# Design review: an antibody Fv against the acetylase RimI

The binder covers a mostly helical surface of RimI, the ribosomal protein S18 acetylase from Lactobacillaceae. Two helical stretches, a neighboring loop and a strand residue near the N terminus make up the site, where lysines and glutamates lie among glycines and aliphatic side chains.

Target sequence: MIRNAKVTDADAIQKLNQAELGYDYAIEKTAANLKKLLSDAKHHLLLVFEDNATKKVVAYLHAELYEEIYFDPMYNILALAVSHSYQQQGIGTKLMGELEKRAISHGINEIRLNSGEQRIKAHQFYEKLGYITNKKQKRFGKKLI

Starting Fv: VH: QVQLQESGPGLVKPSETLSLTCTVSGFSVSNYPLHWVRQAPGKGLEWLGVIYTSGNTDYNTPFTSRLTISVDTSKNQFSLKLSSVTAADTAVYYCARQDISALGHWGQGTLVTVSS VL: EIVLTQSPDFQSVTPKEKVTITCRASQSVFVRLHWYQQKPDQSPKLLIKHAVHLESGIPSRFSGSGSGTDFTLTINSLEAEDAATYYCQQSFISPWTFGQGTKLEIK

Structure prediction before any mutation:
Amino acid sequence: MIRNAKVTDADAIQKLNQAELGYDYAIEKTAANLKKLLSDAKHHLLLVFEDNATKKVVAYLHAELYEEIYFDPMYNILALAVSHSYQQQGIGTKLMGELEKRAISHGINEIRLNSGEQRIKAHQFYEKLGYITNKKQKRFGKKLI
Amino acid sequence: QVQLQESGPGLVKPSETLSLTCTVSGFSVSNYPLHWVRQAPGKGLEWLGVIYTSGNTDYNTPFTSRLTISVDTSKNQFSLKLSSVTAADTAVYYCARQDISALGHWGQGTLVTVSS
Amino acid sequence: EIVLTQSPDFQSVTPKEKVTITCRASQSVFVRLHWYQQKPDQSPKLLIKHAVHLESGIPSRFSGSGSGTDFTLTINSLEAEDAATYYCQQSFISPWTFGQGTKLEIK
């Protein structure tokens, strides 16, 4: 059902990223990034939802250890994707439940995330789970090449 | 200081609408999910429903056709209306604020009796 | 709907004893299980959130444990003011549900 991700989940994760999050990232680069992140389990938590009947990975959650000099460590959610055909079955809620359980077992007392302003359904999902929005931020970026 | 206070009629006739208001202080009703919970005399706690900051509501299954929860941001209040009441609706009614995943702040409760 | 079954329904207890109350969920609620204390003629009071986190202002003799389907509230060295009814409650799936309650009385 819910388990830690494996390097062999790269194809399923790439498809979830493309179909549900809108990232068209090459499979070989996705697999390389996944392998690297899995080798750093202290700072990255990667969970998948595997359908018991088909053995297919139909959802994943990626959280990172989020550390600042002036706050206690948190988890920051970097991705949560559920296959469109498996949505509305509580899978996202179950992944969030497991994240919260893992946070408690690791002594992490707070989970935070950013969500794009246009993602209204995602905002409602997090609100129902007790997540509070109390800050707006501008995102700045600069390419160096 | 966070406070919640229920108010409304203590007696309601069968078949009429039970109407309660929760007046809050120390926070805005627009910033937290807000719940109603009731307790029949000598019985346990029964969750009635919630209104989220989006305005979306979830109601417990037996109440979906009879229950309305709403917010009045100008008065910093939220309310419960339960239509077509019977003696089985006699209970102490609590309003509560959701703090993250749990009900961290509760009103004192108000007894509503449904009787002829 | 998730049914929460508490055990025992009632317990008569002696001061300074250790008290254990259990809550069993009909399906996993992960760590979204909370404990409340309700004294006679009072509103419920949050004791423990997310199965294990003691709410601010609650005495350290209270603790919670468990995850998934099996949860425990423990009162180490019971005090007379702990006589109350205790409820578990899940916030994982709507509708939110409470256990039936466990009443503690002082012998």

All structures and outcomes here are model predictions, and none comes from an experiment. Binder residues are marked HC for the heavy chain or LC for the light chain, and are numbered sequentially along each chain.

At the start, LC Phe30 lies against target Ile2, Lys94, Gly97 and Glu98, and LC Val31 against target Glu100, Lys101 and Ile104. LC Arg32 forms a salt bridge with target Glu100 and a hydrogen bond to the backbone of target Leu129. Around them, LC His53 meets target Ile104, LC Ser67 meets target Lys101, and LC Phe92 covers target Thr93 and Lys94. HC Tyr52 rests on target Glu127 and Lys128, while HC Thr53 and HC Ser54 hydrogen-bond to that glutamate.

Each mutant is compared with the parent sequence, meaning the best design up to that point.

## 1. HC Ser101→Tyr

HC Ser101→Tyr, in CDR-H3, scores below the parent sequence and is dropped. The serine only grazes target Leu129. With tyrosine the model cannot place the binder reliably, so there are no new contacts to interpret. The ring may need more room than this position offers.

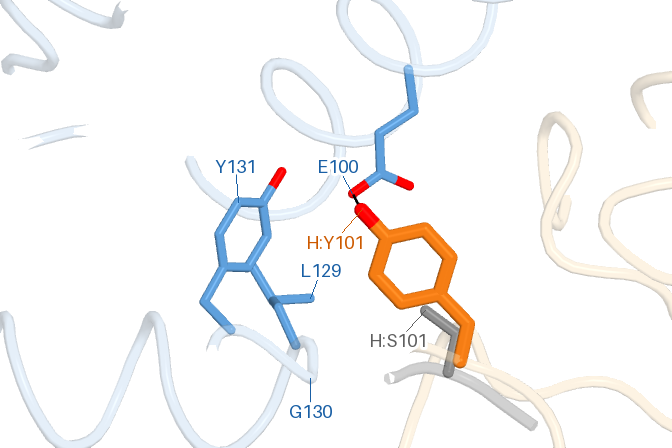
HC Ser101→Tyr, with the old side chain in gray, the new one in orange, and target Glu100, Leu129, Gly130 and Tyr131 in blue. Here and below, any dashes link polar atoms that lie close in one sampled model; the description keeps to bonds found in a majority of the models.

## 2. LC Phe92→Leu

In CDR-L3, LC Phe92→Leu is predicted to improve binding. Phenylalanine touches target Thr93 and Lys94, whereas leucine keeps only Thr93, so added contact does not explain the gain. A smaller hydrophobic side chain may sit more easily against the helix. The change enters the parent sequence.

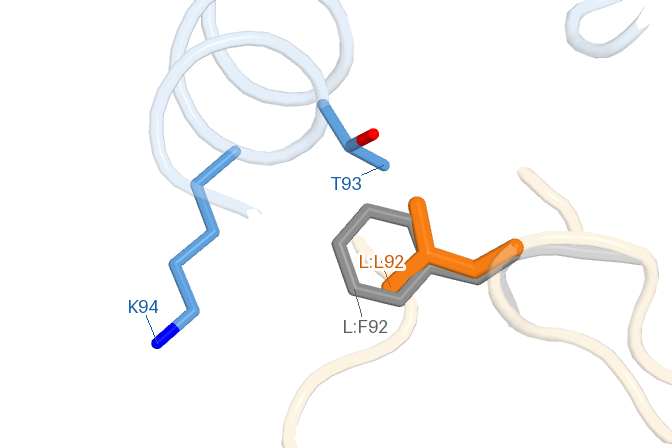
LC Phe92→Leu beside target Thr93 and Lys94.

## 3. LC Val31→Arg

With LC Val31→Arg in CDR-L1, computed binding goes down sharply. Valine fits against target Glu100, Lys101 and Ile104, and the mutant yields no dependable complex. A long, positive side chain probably suits this spot poorly, given the nearby lysine and isoleucine and a glutamate already paired with LC Arg32. Valine stays.

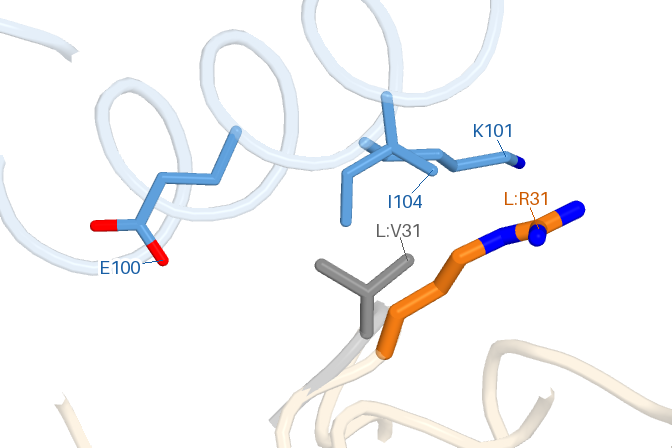
LC Val31→Arg with target Glu100, Lys101 and Ile104.

## 4. LC His53→Leu

The CDR-L2 change LC His53→Leu scores about level with the parent sequence. Both side chains lean on target Ile104, and in the mutant LC His50 joins them. Leucine is a natural partner for isoleucine, but the pairing brings no clear benefit here, and the parent sequence is unchanged.

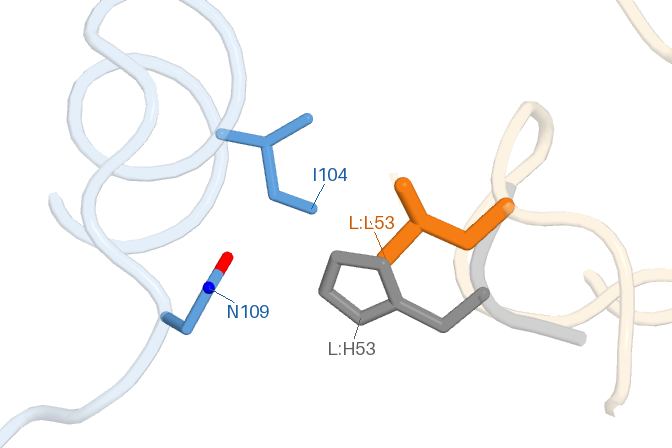
LC His53→Leu near target Ile104 and Asn109.

## 5. HC Thr53→Arg and LC Phe30→Lys

Together, HC Thr53→Arg in CDR-H2 and LC Phe30→Lys in CDR-L1 are strongly disfavored by the calculation. In the parent sequence, the threonine hydrogen-bonds to target Glu127, and the phenylalanine covers target Lys94, Gly97 and Glu98. The mutant's placement is too uncertain to show what replaces these contacts. Losing either the short polar group or the flat ring could be costly, and the effects cannot be separated. Neither change is kept.

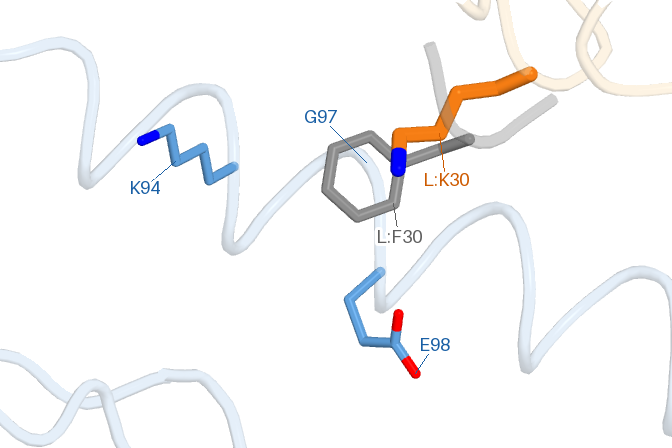
LC Phe30→Lys with target Lys94, Gly97 and Glu98.

## 6. HC Pro33→His and LC His53→Leu

A mutant combining HC Pro33→His in CDR-H1 with LC His53→Leu in CDR-L2 scores above the parent sequence. Proline makes no lasting contact, while the new histidine hydrogen-bonds to the backbone of target Glu127. HC Thr53 loses its own bonds to that residue. LC Leu53 and LC His50 again meet target Ile104.

Because the leucine alone is neutral in mutant 4, the gain probably depends on the HC change. It could come from removing proline, which constrains the backbone, as readily as from anything histidine adds. Both changes are carried forward.

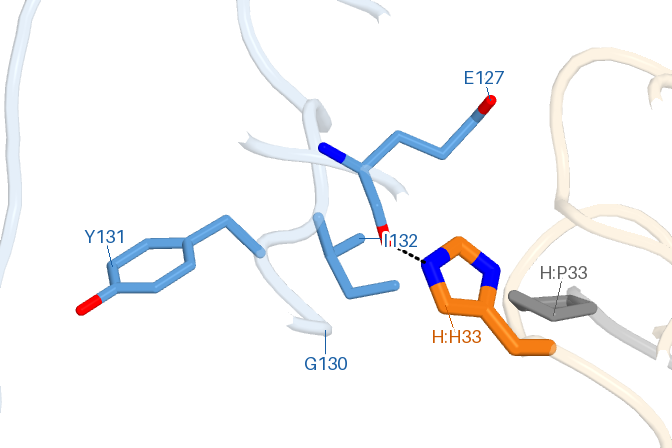
HC Pro33→His beside target Glu127, Gly130, Tyr131 and Ile132.

## 7. HC Ile100→Ala

HC Ile100→Ala shortens a CDR-H3 side chain, and computed binding goes up. Either residue only brushes target Gly130, although HC His33 now gains a hydrogen bond to the backbone of target Tyr131. Removing bulk that does little at the interface may let the heavy chain settle against the target loop, but the contacts leave the cause open. Alanine joins the parent sequence.

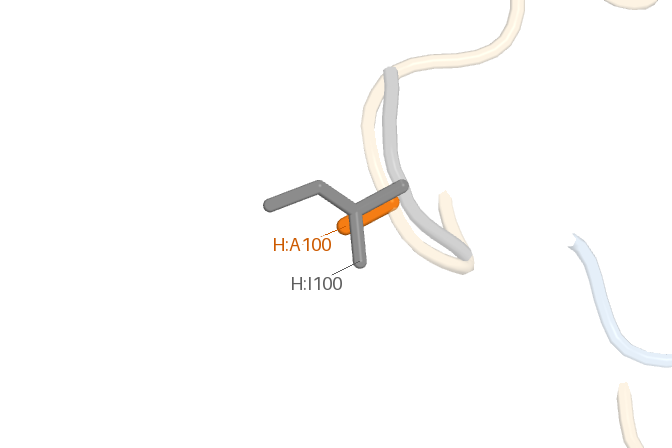
HC Ile100→Ala, with no target residue near enough to be drawn.

## 8. HC Tyr52→His and HC Thr53→Gln

The adjacent CDR-H2 changes HC Tyr52→His and HC Thr53→Gln leave computed binding about where it is. Histidine takes over the tyrosine's contacts with target Glu127 and Lys128. Threonine by now hardly reaches target Glu127, while the longer glutamine extends to target Ile132 and Thr133 and bonds to the latter's backbone. Meanwhile, HC His33 loses its bond to target Glu127. Gains and losses may offset each other, and the pair is not adopted.

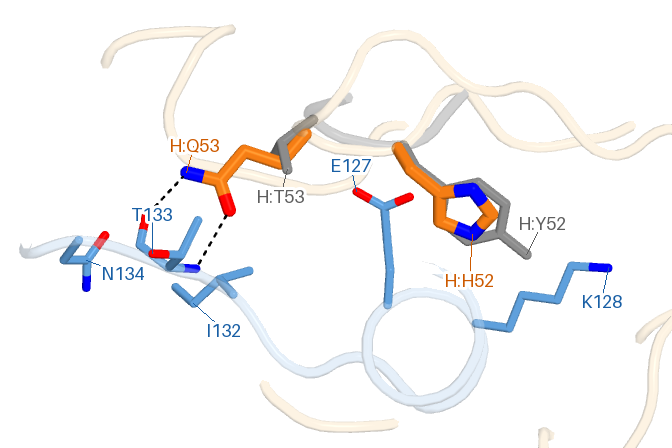
HC Tyr52→His and HC Thr53→Gln with target Glu127, Lys128, Ile132, Thr133 and Asn134.

## 9. HC Ser101→Arg

HC Ser101→Arg, in CDR-H3, is predicted to impair binding severely. Serine has no persistent contact in this parent sequence. Arginine reaches target Glu100 and forms a salt bridge, and HC Asp58 gains another with target Lys128.

These attractive-looking contacts do not explain the result. Since tyrosine is also disfavored here, the likeliest reading is that large side chains crowd the site or strain the loop. Serine is retained.

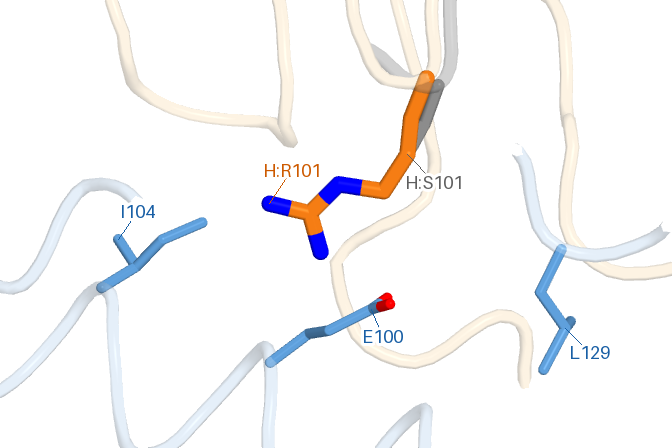
HC Ser101→Arg near target Glu100, Ile104 and Leu129.

## 10. LC Val31→Trp and LC Arg32→Met

The CDR-L1 mutant carrying LC Val31→Trp and LC Arg32→Met scores far below the parent sequence. The binder shifts on the target, and tryptophan lands on target Thr93 and Gly97, away from the valine's partners. Methionine still touches target Leu129 but lacks arginine's bond to that backbone and its salt bridge with target Glu100. LC Phe30 also loses target Ile2, Gly97 and Glu98.

New contacts from HC Asn31 to target Asn134, and from HC Thr53 to target Ile132 and Thr133, evidently do not compensate. Added bulk, lost charge or both may be responsible, and both changes are discarded.

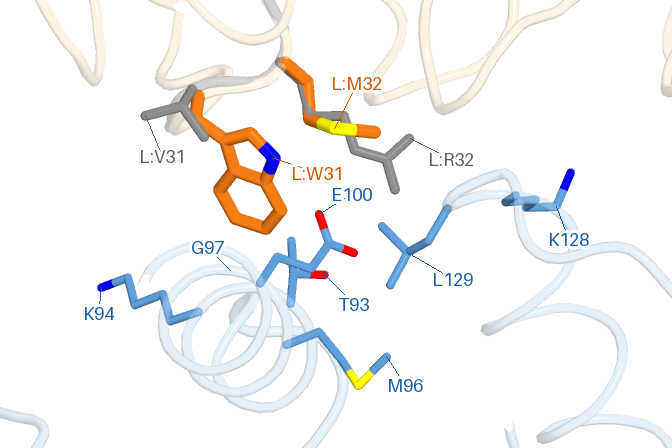
LC Val31→Trp and LC Arg32→Met, with the old binder laid onto the new pose, among target residues including Thr93, Gly97, Glu100 and Leu129.

## 11. LC Leu92→Ile

LC Leu92→Ile, in CDR-L3, is predicted to be harmless, with no clear gain. Both isomers rest on target Thr93, which suggests that moderate size and hydrophobicity matter more than where the side chain branches. Leucine remains in place.

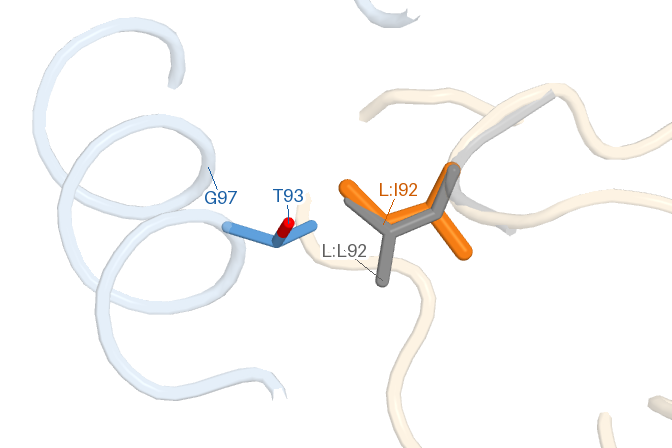
LC Leu92→Ile beside target Thr93 and Gly97.

## 12. HC His33→Ile

The calculation treats HC His33→Ile, in CDR-H1, as roughly neutral. Isoleucine preserves the packing against target Gly130 and Ile132 but cannot make histidine's hydrogen bonds to the backbones of target Glu127 and Tyr131. Those bonds therefore seem dispensable, perhaps because they largely replace bonds to water. The parent sequence keeps histidine.

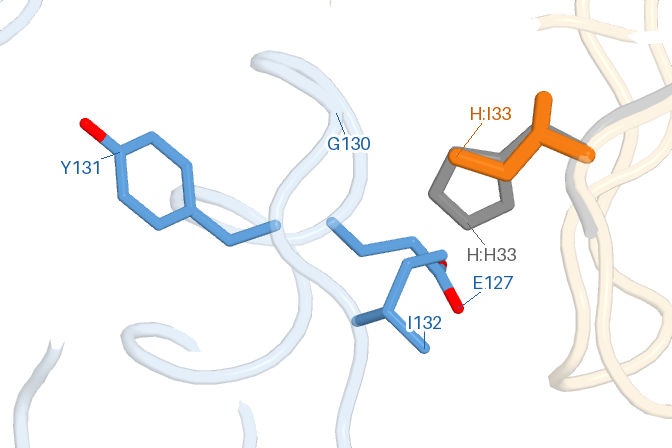
HC His33→Ile with target Glu127, Gly130, Tyr131 and Ile132.

## 13. LC Phe30→Asp

In CDR-L1, LC Phe30→Asp is predicted to be very harmful. Phenylalanine spans target Ile2, Lys94, Gly97 and Glu98, while aspartate retains only Gly97. A glycine leaves a shallow hollow on a helix, which a ring can cover while touching the nonpolar parts of neighboring side chains. Aspartate is probably too short and polar for this, and target Glu98 may repel it. The result is consistent with mutant 5, which also trades the ring for a charge. Phenylalanine stays.

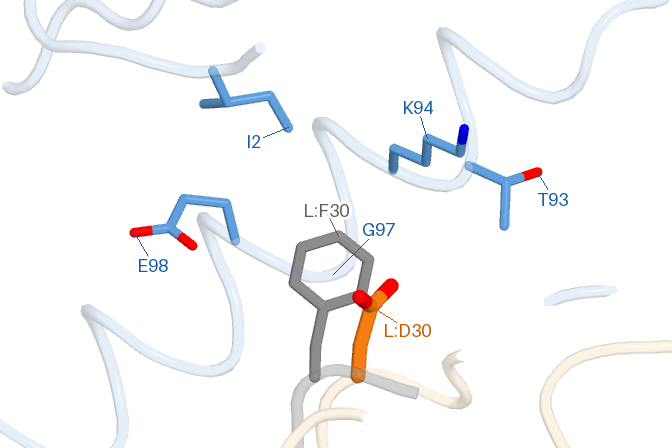
LC Phe30→Asp among target Ile2, Thr93, Lys94, Gly97 and Glu98.

## 14. HC His33→Asn

With HC His33→Asn in CDR-H1, computed binding holds about steady. Histidine's hydrogen bonds and packing give way to faint contact with target Glu127, Gly130 and Ile132. Histidine, isoleucine and asparagine fare alike despite their different chemistry, which suggests that the gain in mutant 6 comes mainly from losing proline. Asparagine is not taken forward.

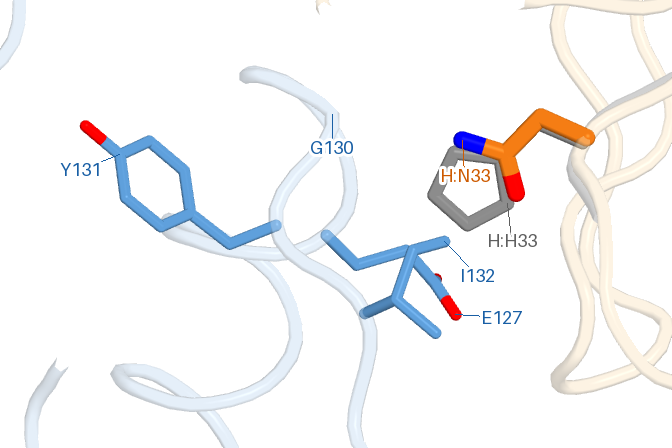
HC His33→Asn near target Glu127, Gly130, Tyr131 and Ile132.

## 15. HC Tyr52→Phe and HC Asn56→Gly

HC Tyr52→Phe and HC Asn56→Gly, both in CDR-H2, together score on a par with the parent sequence. Phenylalanine lies on target Glu127 and Lys128 as tyrosine does, so the hydroxyl appears unnecessary. Asparagine only skims target Gln124 and Glu127, and glycine gives up that contact at no evident cost. The parent sequence stands.

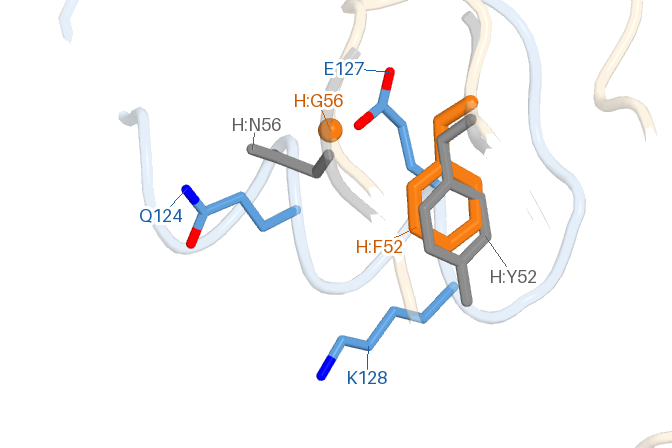
HC Tyr52→Phe and HC Asn56→Gly with target Gln124, Glu127 and Lys128.

## The resulting design

The best design is mutant 7, which carries HC Pro33→His, HC Ile100→Ala, LC His53→Leu and LC Phe92→Leu. It scores far above the starting Fv, and its interface is predicted with confidence.

Final Fv: VH: QVQLQESGPGLVKPSETLSLTCTVSGFSVSNYHLHWVRQAPGKGLEWLGVIYTSGNTDYNTPFTSRLTISVDTSKNQFSLKLSSVTAADTAVYYCARQDASALGHWGQGTLVTVSS VL: EIVLTQSPDFQSVTPKEKVTITCRASQSVFVRLHWYQQKPDQSPKLLIKHAVLLESGIPSRFSGSGSGTDFTLTINSLEAEDAATYYCQQSLISPWTFGQGTKLEIK

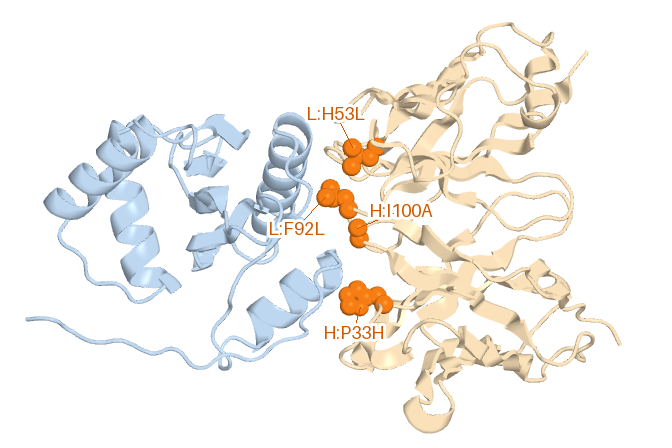
The whole final complex, with the target in pale blue, the binder in pale orange, and the side chains that differ from the start as orange spheres.

## What this target wants from a binder

The predictions favor an interface built around CDR-L1. LC Phe30 supplies a ring over target Gly97, LC Val31 a compact hydrophobic group beside target Ile104, and LC Arg32 a positive partner for target Glu100. Single changes support the first two preferences, while the case for arginine rests on its contacts and a paired change. Nearby, leucine or isoleucine suits LC position 92, and either histidine or leucine serves at LC position 53.

On the heavy chain, the favored designs keep a ring at HC position 52 against target Glu127 and Lys128. HC Ser54 hydrogen-bonds to that glutamate, though no mutant tests it. HC position 33 accepts histidine, isoleucine or asparagine, and CDR-H3 does best with the small HC Ala100 and HC Ser101.

The calculation argues against charged residues at LC position 30, large ones at LC position 31 or HC position 101, and probably proline at HC position 33. Across this surface it appears to reward fit more than extra polar contacts: trimming a side chain can raise computed binding, while a mutant with new salt bridges can lower it sharply.